Designing an Antibody Against a (2Fe-2S)-Binding Protein, One Substitution at a Time

The target is a (2Fe-2S)-binding protein from the Terrabacteria group, possibly a single domain of it. Proteins of this family hold a small iron-sulfur cluster, typically used to pass electrons. The binder is an antibody Fv, a heavy and a light variable domain.

Target sequence: MATIIAEGKTFEAADGTRLVNAIEDAGIDILHRCGGNARCTTCRVTFNSGEPTSFHPREKAKLESSDNVGNFRLSCHILCEGTMDVNVRQTMAGTGLDDPGSRPSDEIPADD

Starting design, heavy and light chains: VH: QVQLVQSGAEVKKPGSSVKVSCKASGYTFSSSSIHWVRQAPGQGLEWIGYIWPGYDKLEYNQKFKDKATITADESTNTAYMELSSLRSEDTAVYYCARINHQPDYWGQGTLVTVSS VL: DIQMTQSPSTLSASVGDRVTITCSASSSDNILHWYQQKPGKAPKLLIYTEDMLVSGVPARFSGSGSGTEFTLTISSLQPDDFATYYCHQQGEGSSTFGQGTKVEVK

Modelled complex:
């Protein structure tokens, strides 16, 4: 079990749950406009603590191509582990977008 | 069918106020945001703000936060925008809209003319 | 507080030309959309979330970019494409239209 702190809420998620899905299942209106494929950056988070030291290759490529390495992480390509304290950077209510995008699949998509 | 129907054109004197209505139909009013956008004659689009009744959320462009007051009445599915202390520079077409997702929906626009 | 710089302001083009319009943002926390507007009409969404084409919009329209730099491309301009184009930025607590690009007959 991982402990996630986000938007003033503390909740648990099974280890290996996609962070974006754990946040949404806790009732937080995080955006994932591309459906969790690292094609967009709307699932962006910053970490107060518990940031993984590694990057999924697809996340890294997107952050590099958009010049965002070090600015935020893509929660759709981060798996829950340990204790993660995060700030959700883009929400439906905060942006006024009323469609968060398709729910990301339970597992990070395989390459191709 | 989603529709946004706005109140009719207004002609106002400088210093007065106007309240533009935007009646929504064809969807659950509380589940979506309504944005307000203006366009002065021959000019570009300016975002004014939005209201999202279901999230109790209201945001303004800083340029308009002392000019515009956005409200909603869930019992009538109607959003409102009131403009105060009108000046000639406020002459524009004012739109209400559900934007930035497909399909987008725009009201027909309300021309507000401010002249002495 | 976000500044959106859209260029060019006016673009003269002929049918068949490749047209490129750019928007630059003063910060990197942006979600960007593209609109088309014809005189006397409300704007119409063409592309949302940088590169997602609205159903029914012709495939000659495409969007690209992320972060602070965004591009709308019309691969082969058609007569119906003479119009004004706007980018629209969204972020937490911010929303800004670009100044617009009028695409005119050369």
């Amino acid at each position: 079990m991982a402990t996630i702190i986000a938007e003033g809420k503390t909740f648990e998620a099974a280890d290996g749950t996609r962070l974006v899905n754990a946040i949404e299942d806790a009732g937080i209106d995080i955006l994932h406009r591309c459906g969790g494929n690292a094609r967009c950056t709307t699932c962006r988070v910053t970490f107060n603590s518990g940031e993984p030291t590694s990057f999924h290759p697809r996340e890294k490529a997107k952050l590099e191509s958009s010049d965002n390495v070090g600015n935020f992480r893509l929660s759709c390509h981060i798996l829950c582990e340990g204790t993660m304290d995060v700030n959700v950077r883009q929400t439906m209510a905060g942006t006024g977008l009323d469609d968060p995008g398709s729910r990301p699949s339970d597992e990070i998509p395989a390459d191709d | 069918q989603v529709q946004l129907v706005q109140s009719g054109a207004e002609v106002k004197k400088p210093g007065s106020s106007v309240k533009v209505s935007c009646k929504a139909s064809g969807y659950t009013f509380s589940s979506s945001s309504i944005h307000w956008v203006r366009q002065a004659p021959g000019q570009g689009l300016e975002w004014i703000g939005y209201i999202w009744p279901g999230y109790d959320k209201l945001e303004y462009n800083q340029k308009f936060k002392d000019k515009a007051t956005i409200t909603a009445d869930e019992s009538t599915n109607t959003a409102y925008m009131e403009l105060s202390s009108l000046r000639s520079e406020d002459t524009a077409v004012y739109y209400c809209a559900r934007i930035n997702h497909q399909p987008d929906y725009w009201g027909q626009g309300t021309l507000v003319t401010v002249s002495s | 507080d976000i500044q959106m710089t859209q260029s060019p302001s006016t673009l003269s083009a002929s049918v068949g030309d490749r047209v490129t319009i750019t928007c630059s943002a003063s910060s990197s926390d942006n979600i960007l959309h593209w609109y088309q507007q014809k005189p006397g009409k409300a704007p119409k969404l063409l592309i949302y979330t940088e590169d997602m084409l609205v159903s029914g919009v012709p495939a000659r329209f495409s969007g690209s970019g992320s972060g602070t730099e965004f591009t709308l491309t019309i691969s082969s301009l058609q007569p119906d494409d003479f119009a004004t184009y706007y980018c629209h930025q969204q972020g937490e607590g911010s929303s800004t239209f670009g100044q617009g690009t009028k695409v005119e007959v050369k």

Residues are numbered sequentially along each chain shown, not by an antibody scheme. The site is mostly loop. Its longest stretch runs from R89 to D99 on the target, with Q90, T91, M92, A93, G94, T95, G96, L97 and D98 between. Around it lie the target's D29, L31, R33, C34, R39, T42 and R44. The surface therefore mixes exposed backbone, a few greasy side chains, and both positive and negative charges. The heavy chain mainly covers the far end of the long loop, and the light chain covers its beginning and the nearby arginines.

All structures and outcomes here are computed from models of the interface; none is measured by experiment. Each trial starts from the working design, the best found so far.

Trial 1. What happens when heavy S32, a small polar residue in CDR-H1, becomes a negatively charged aspartate (S32D)?
Result: The substitution is predicted to impair binding, so the working design stays as it is. S32 hydrogen-bonds to the target's D98 and packs against it. D32 still packs there, but now sets a negative charge beside another. Heavy R98 also loses its salt bridge with D98, while heavy N100 gains packing on L97. Repulsion between like charges probably explains the setback.

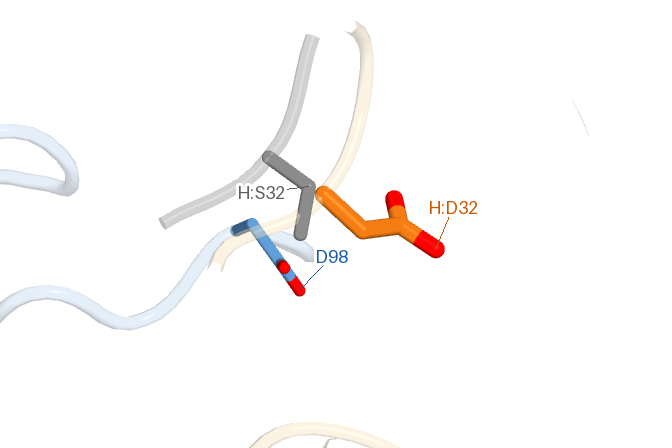
Heavy S32D beside target residue D98, with the old side chain in gray, the new one in orange and the target's residues in blue. In every panel, a dashed line is a polar contact in that particular model; the text follows the consensus of the predictions, so the two can differ.

Trial 2. Can two light-chain side chains be trimmed at once, T49 in CDR-L2 to alanine and E92 in CDR-L3 to aspartate (T49A/E92D)?
Result: Together they are predicted to impair binding, and the working design is kept. T49 hydrogen-bonds to target R33 and packs on it. E92 hydrogen-bonds to T91, both side chain and backbone, and packs on R89, Q90 and G94. Neither replacement is placed reliably by the model, so the new contacts cannot be read. Both side chains are shorter, which may cost reach, but the pair does not show which change matters more.

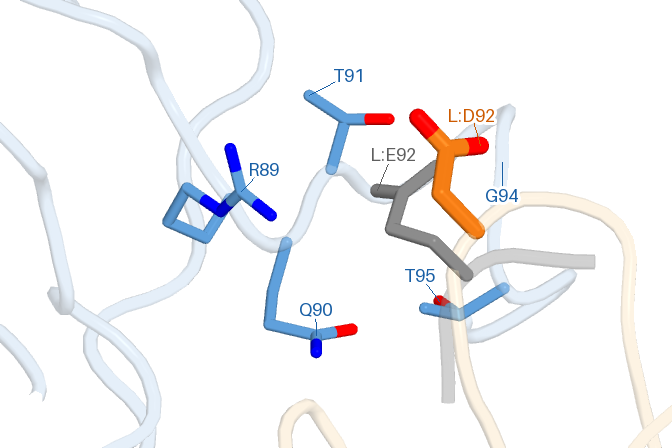
Light E92D near target residues R89, Q90, T91, G94 and T95.

Trial 3. What if heavy H101 in CDR-H3 becomes arginine while light S94 in CDR-L3 becomes threonine (H101R/S94T)?
Result: The pair is predicted to improve binding and becomes the working design. H101 hydrogen-bonds to D98 and packs on it; R101 forms a salt bridge with D98 and packs on both D98 and D99. Light position 94 has no steady target contact before or after. Elsewhere, heavy H35 gains packing on G96 and the backbone of light D51 gains a hydrogen bond to R39, while light I31 loses packing on L97. Arginine's positive charge likely suits the acidic pair, though the two substitutions are not tested apart.

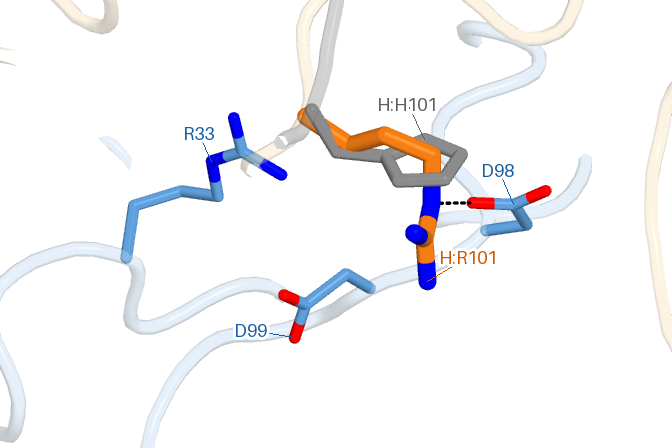
Heavy H101R near target residues R33, D98 and D99.

Trial 4. How does light I31, a branched greasy residue in CDR-L1, compare with the longer, more flexible methionine (I31M)?
Result: Methionine is predicted to improve binding, and it joins the working design. I31 packs on target T42 and Q90. M31 keeps T42, gives up Q90 and adds L31, T95 and L97, all on the target. Heavy Y50 also gains a hydrogen bond to the backbone of G96, light Y48 packs on R33, and light E92 packs on T95. In exchange, heavy R101 loses packing on D99 and light Q90 loses L97. The longer side chain presumably reaches more of the greasy surface.

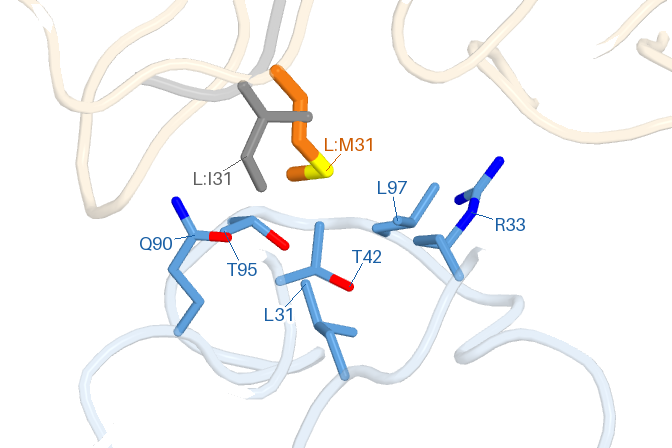
Light I31M near target residues L31, R33, T42, Q90, T95 and L97.

Trial 5. Do larger aromatic groups help at heavy Y55 in CDR-H2 and heavy N100 in CDR-H3 (Y55W/N100F)?
Result: The pair is predicted to impair binding strongly, and it is set aside. In the working design, Y55 hydrogen-bonds to target D29 and packs on D29 and A93. W55 keeps the packing but not the hydrogen bond. N100 offers a backbone hydrogen bond to R33; F100 packs on L97 instead. Heavy Y50 loses its bond to the G96 backbone, although R101 gains one to the D98 backbone. Lost polar contacts may contribute, but the two substitutions cannot be separated.

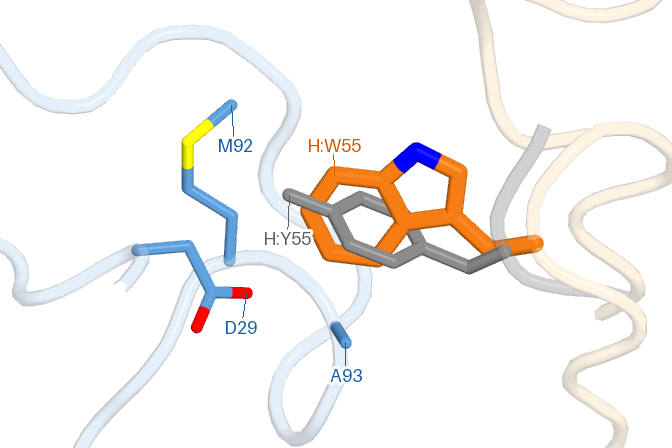
Heavy Y55W near target residues D29, M92 and A93.

Trial 6. Is there room for one more methyl group at heavy S33 in CDR-H1 (S33T)?
Result: Threonine is predicted to impair binding, leaving the working design unchanged. Its own contacts look sound: like S33, T33 hydrogen-bonds to the backbone of G96 and packs on that glycine, and its backbone adds a hydrogen bond to D98. The losses fall on its neighbors. Heavy H35 and W52 no longer pack on G96, and Y50 no longer packs on T95. The added bulk possibly disturbs this crowded area.

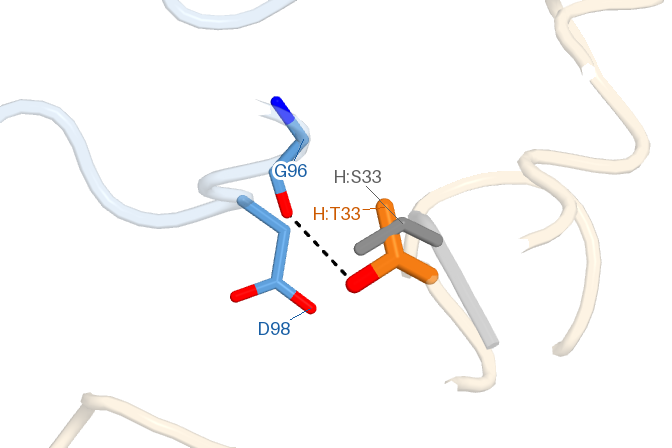
Heavy S33T near target residues G96 and D98.

Trial 7. Can a long, positively charged side chain replace the tyrosine at heavy position 50 in CDR-H2 (Y50R)?
Result: Arginine is predicted to impair binding by a wide margin, so Y50 remains. Y50 hydrogen-bonds to the backbones of A93 and G96 and packs on T95 and G96. R50 keeps the packing but bonds to the backbone of G94 instead. Heavy H35 loses both its hydrogen bond and its packing at G96, and Y55 loses packing on target D29. Light M31 gains only packing on Q90. Arginine lacks tyrosine's aromatic ring, which may matter here.

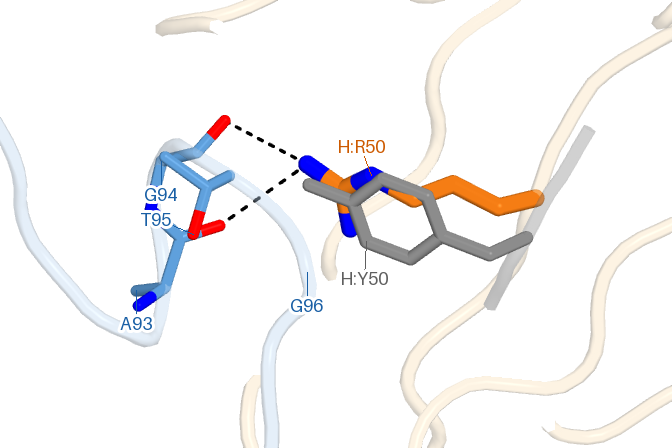
Heavy Y50R near target residues A93, G94, T95 and G96.

Trial 8. What follows from making heavy Y55 in CDR-H2 a leucine and heavy R101 in CDR-H3 a tryptophan (Y55L/R101W)?
Result: This pair, too, is predicted to impair binding strongly, and it is not carried forward. L55 keeps only slight contact with A93, without Y55's hydrogen bond to and packing on target D29. W101 packs on R33 and L97 but gives up R101's salt bridge with D98. Heavy Y50 loses its bond to the G96 backbone, and light M31 trades packing on T95 and L97 for Q90. Losing the positive charge near D98 is a plausible factor, but the trial cannot divide the blame.

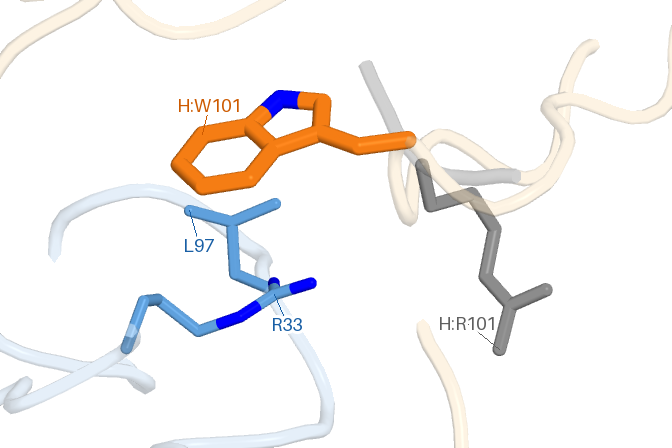
Heavy R101W near target residues R33 and L97, with the old binder laid onto the new pose.

Trial 9. Do a bulkier aromatic at heavy H35 in CDR-H1 and the removal of the acid at light D29 in CDR-L1 work together (H35Y/D29A)?
Result: The combination is predicted to impair binding greatly, and the working design stands. H35 hydrogen-bonds to the backbone of G96 and packs on it, while light D29 forms a salt bridge with target R44. Neither new side chain has a dependable modelled position, so its contacts remain unknown. Alanine cannot replace the lost charge, but the share of each substitution is unresolved.

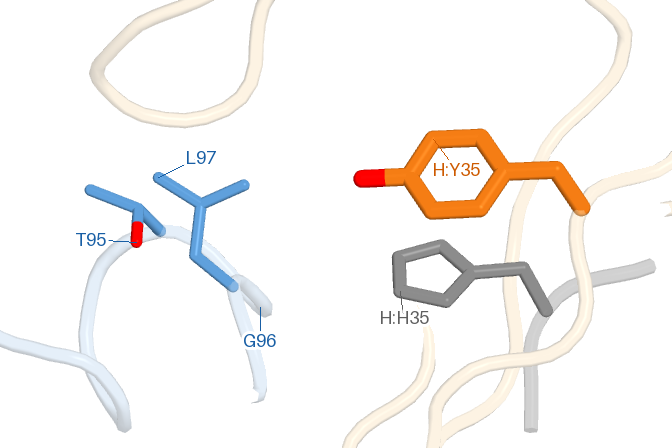
Heavy H35Y near target residues T95, G96 and L97.

Trial 10. If heavy position 50 becomes greasy but not aromatic, is leucine enough (Y50L)?
Result: No; leucine is predicted to impair binding severely, and the tyrosine stays. L50 makes only marginal contact with T95 and G96 and has none of Y50's hydrogen bonds to the backbones of A93 and G96. H35 again loses its contacts with G96, and W52 loses packing on A93. New hydrogen bonds from S33's backbone to D98 and from K57 to the A93 backbone, plus R101 packing on D99, do not appear to compensate. Leucine has neither the ring nor the polar group of tyrosine, a likely handicap.

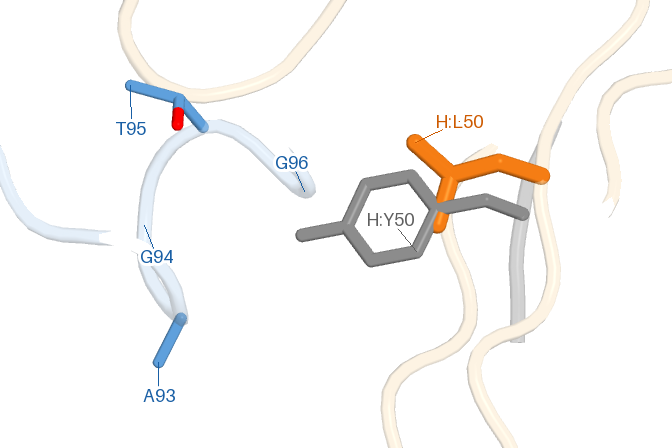
Heavy Y50L near target residues A93, G94, T95 and G96.

Trial 11. Does heavy R98 in CDR-H3 need its charge, or will leucine serve (R98L)?
Result: Leucine is predicted to impair binding, and R98 is retained. R98 forms a salt bridge with D98, whereas L98 has no steady target contact. Y50 loses packing on T95 and its bond to the G96 backbone, and R101 loses packing on D98. The backbone of S33 gains a hydrogen bond to D98. An uncharged side chain cannot pair with the aspartate, which probably accounts for part of the loss.

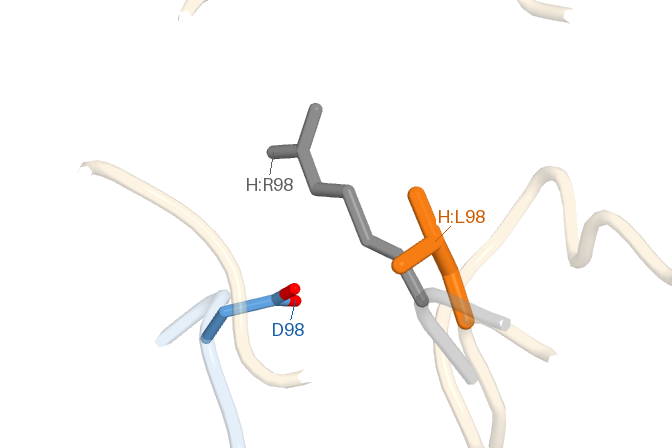
Heavy R98L near target residue D98.

Trial 12. Can a shorter polar residue stand in for light Q90 in CDR-L3 (Q90T)?
Result: Threonine is predicted to impair binding, so the working design keeps glutamine. Q90 hydrogen-bonds to the backbone of T95 and packs on that residue; T90 holds no lasting contact with the target. Heavy N100 gains packing on L97. Threonine is probably too short to do the same job.

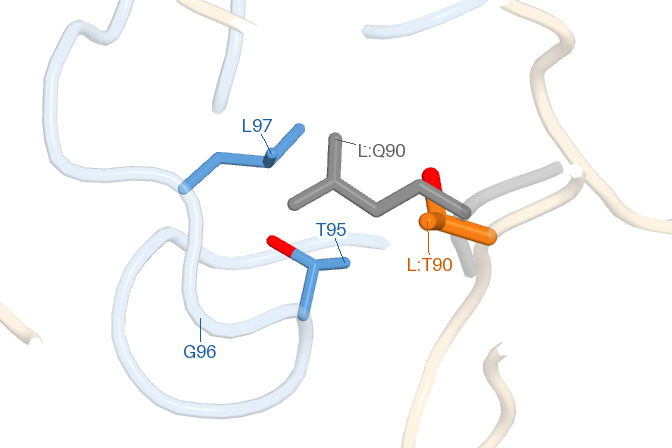
Light Q90T near target residues T95, G96 and L97.

Trial 13. How does heavy S33 tolerate a long, charged replacement (S33K)?
Result: Lysine is predicted to impair binding by a large margin, and serine remains. S33 hydrogen-bonds to the backbone of G96 and packs on it. The model does not place K33 with confidence, so the contacts cannot explain the loss directly. Lysine's much greater size is a reasonable suspect.

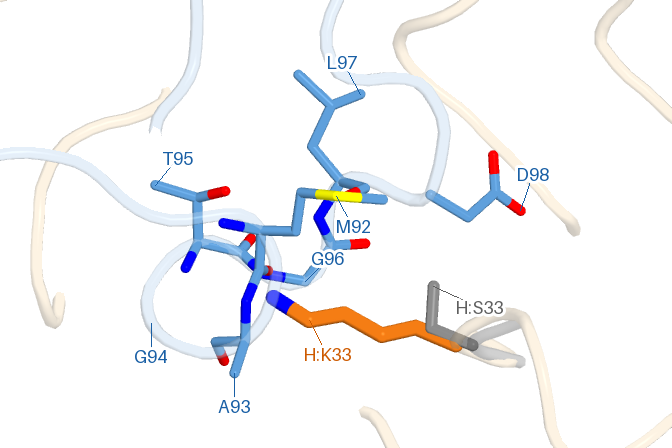
Heavy S33K near target residues M92, A93, G94, T95, G96, L97 and D98, with the variant laid onto the earlier design's pose.

Trial 14. What if light E92 in CDR-L3 becomes a greasy aromatic (E92F)?
Result: Phenylalanine is predicted to impair binding, and E92 stays in place. E92 hydrogen-bonds to the side chain and backbone of T91 and packs on R89, Q90, G94 and T95. F92 packs only on G94. Its nonpolar side chain cannot supply those hydrogen bonds, a likely reason for the decline.

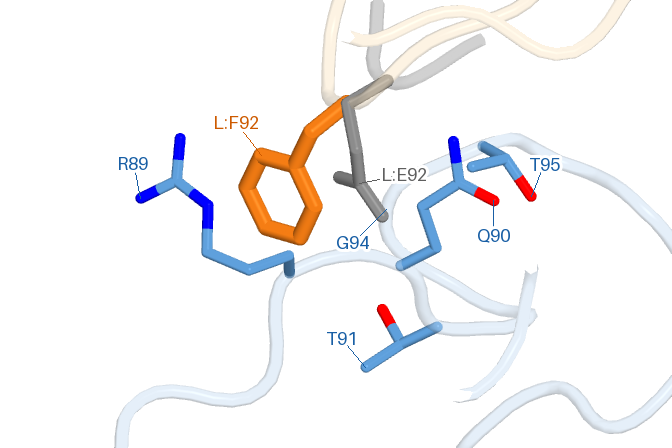
Light E92F near target residues R89, Q90, T91, G94 and T95.

Trial 15. Does a smaller aromatic suit heavy W52 in CDR-H2 (W52F)?
Result: Phenylalanine is predicted to improve binding, and the working design takes it on. W52 packs on M92, A93, G96, L97 and D98; F52 keeps M92, G96 and D98. S32 loses its hydrogen bond to D98, but S33's backbone gains one there, Y50 adds one to the backbone of G94, and R101 packs on D99. The smaller ring may let its neighbors settle better.

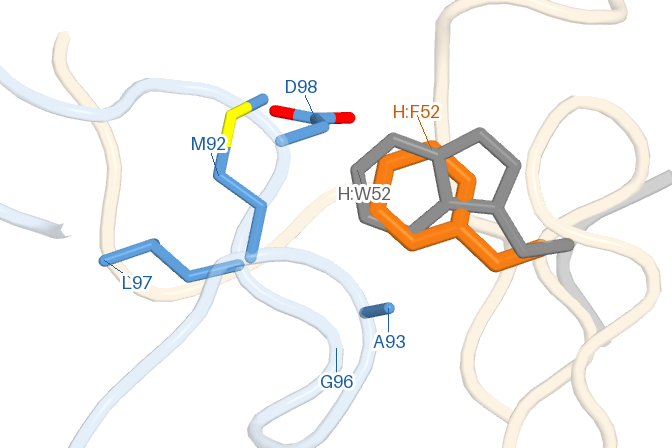
Heavy W52F near target residues M92, A93, G96, L97 and D98.

The best design overall is the one reached with W52F. It carries heavy W52F/H101R and light I31M/S94T, and is predicted to bind far better than the starting design.

Final design, heavy and light chains: VH: QVQLVQSGAEVKKPGSSVKVSCKASGYTFSSSSIHWVRQAPGQGLEWIGYIFPGYDKLEYNQKFKDKATITADESTNTAYMELSSLRSEDTAVYYCARINRQPDYWGQGTLVTVSS VL: DIQMTQSPSTLSASVGDRVTITCSASSSDNMLHWYQQKPGKAPKLLIYTEDMLVSGVPARFSGSGSGTEFTLTISSLQPDDFATYYCHQQGEGTSTFGQGTKVEVK

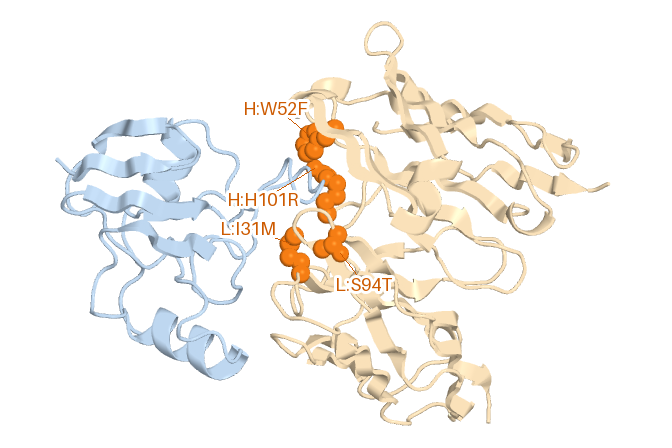
The whole final complex, with the target in pale blue, the binder in pale orange and the side chains that differ from the start as orange spheres.

What this target wants from a binder

The predictions favor positive charge facing the target's D98. Heavy R98 is supported by its own trial, and R101 by paired trials only; a negative charge at heavy 32 is disfavored. Where the loop exposes its backbone, from A93 to G96, heavy Y50 stands out: neither arginine nor leucine replaces it. Heavy 33 should stay small, since threonine is worse and lysine much worse. At heavy 52, phenylalanine is preferred to tryptophan, so a larger ring is not automatically better.

On the light chain, the predictions favor a long, flexible, greasy side chain at 31, glutamine at 90 to reach the T95 backbone, and glutamate at 92 to hydrogen-bond with T91. Avoid a greasy residue at 92 or a shortened one at 90. Evidence is weaker for heavy H35, Y55 and N100 and for light T49 and D29, which were changed only in pairs. Keeping them is the cautious choice. Light D51, which forms a salt bridge with target R39, is untested.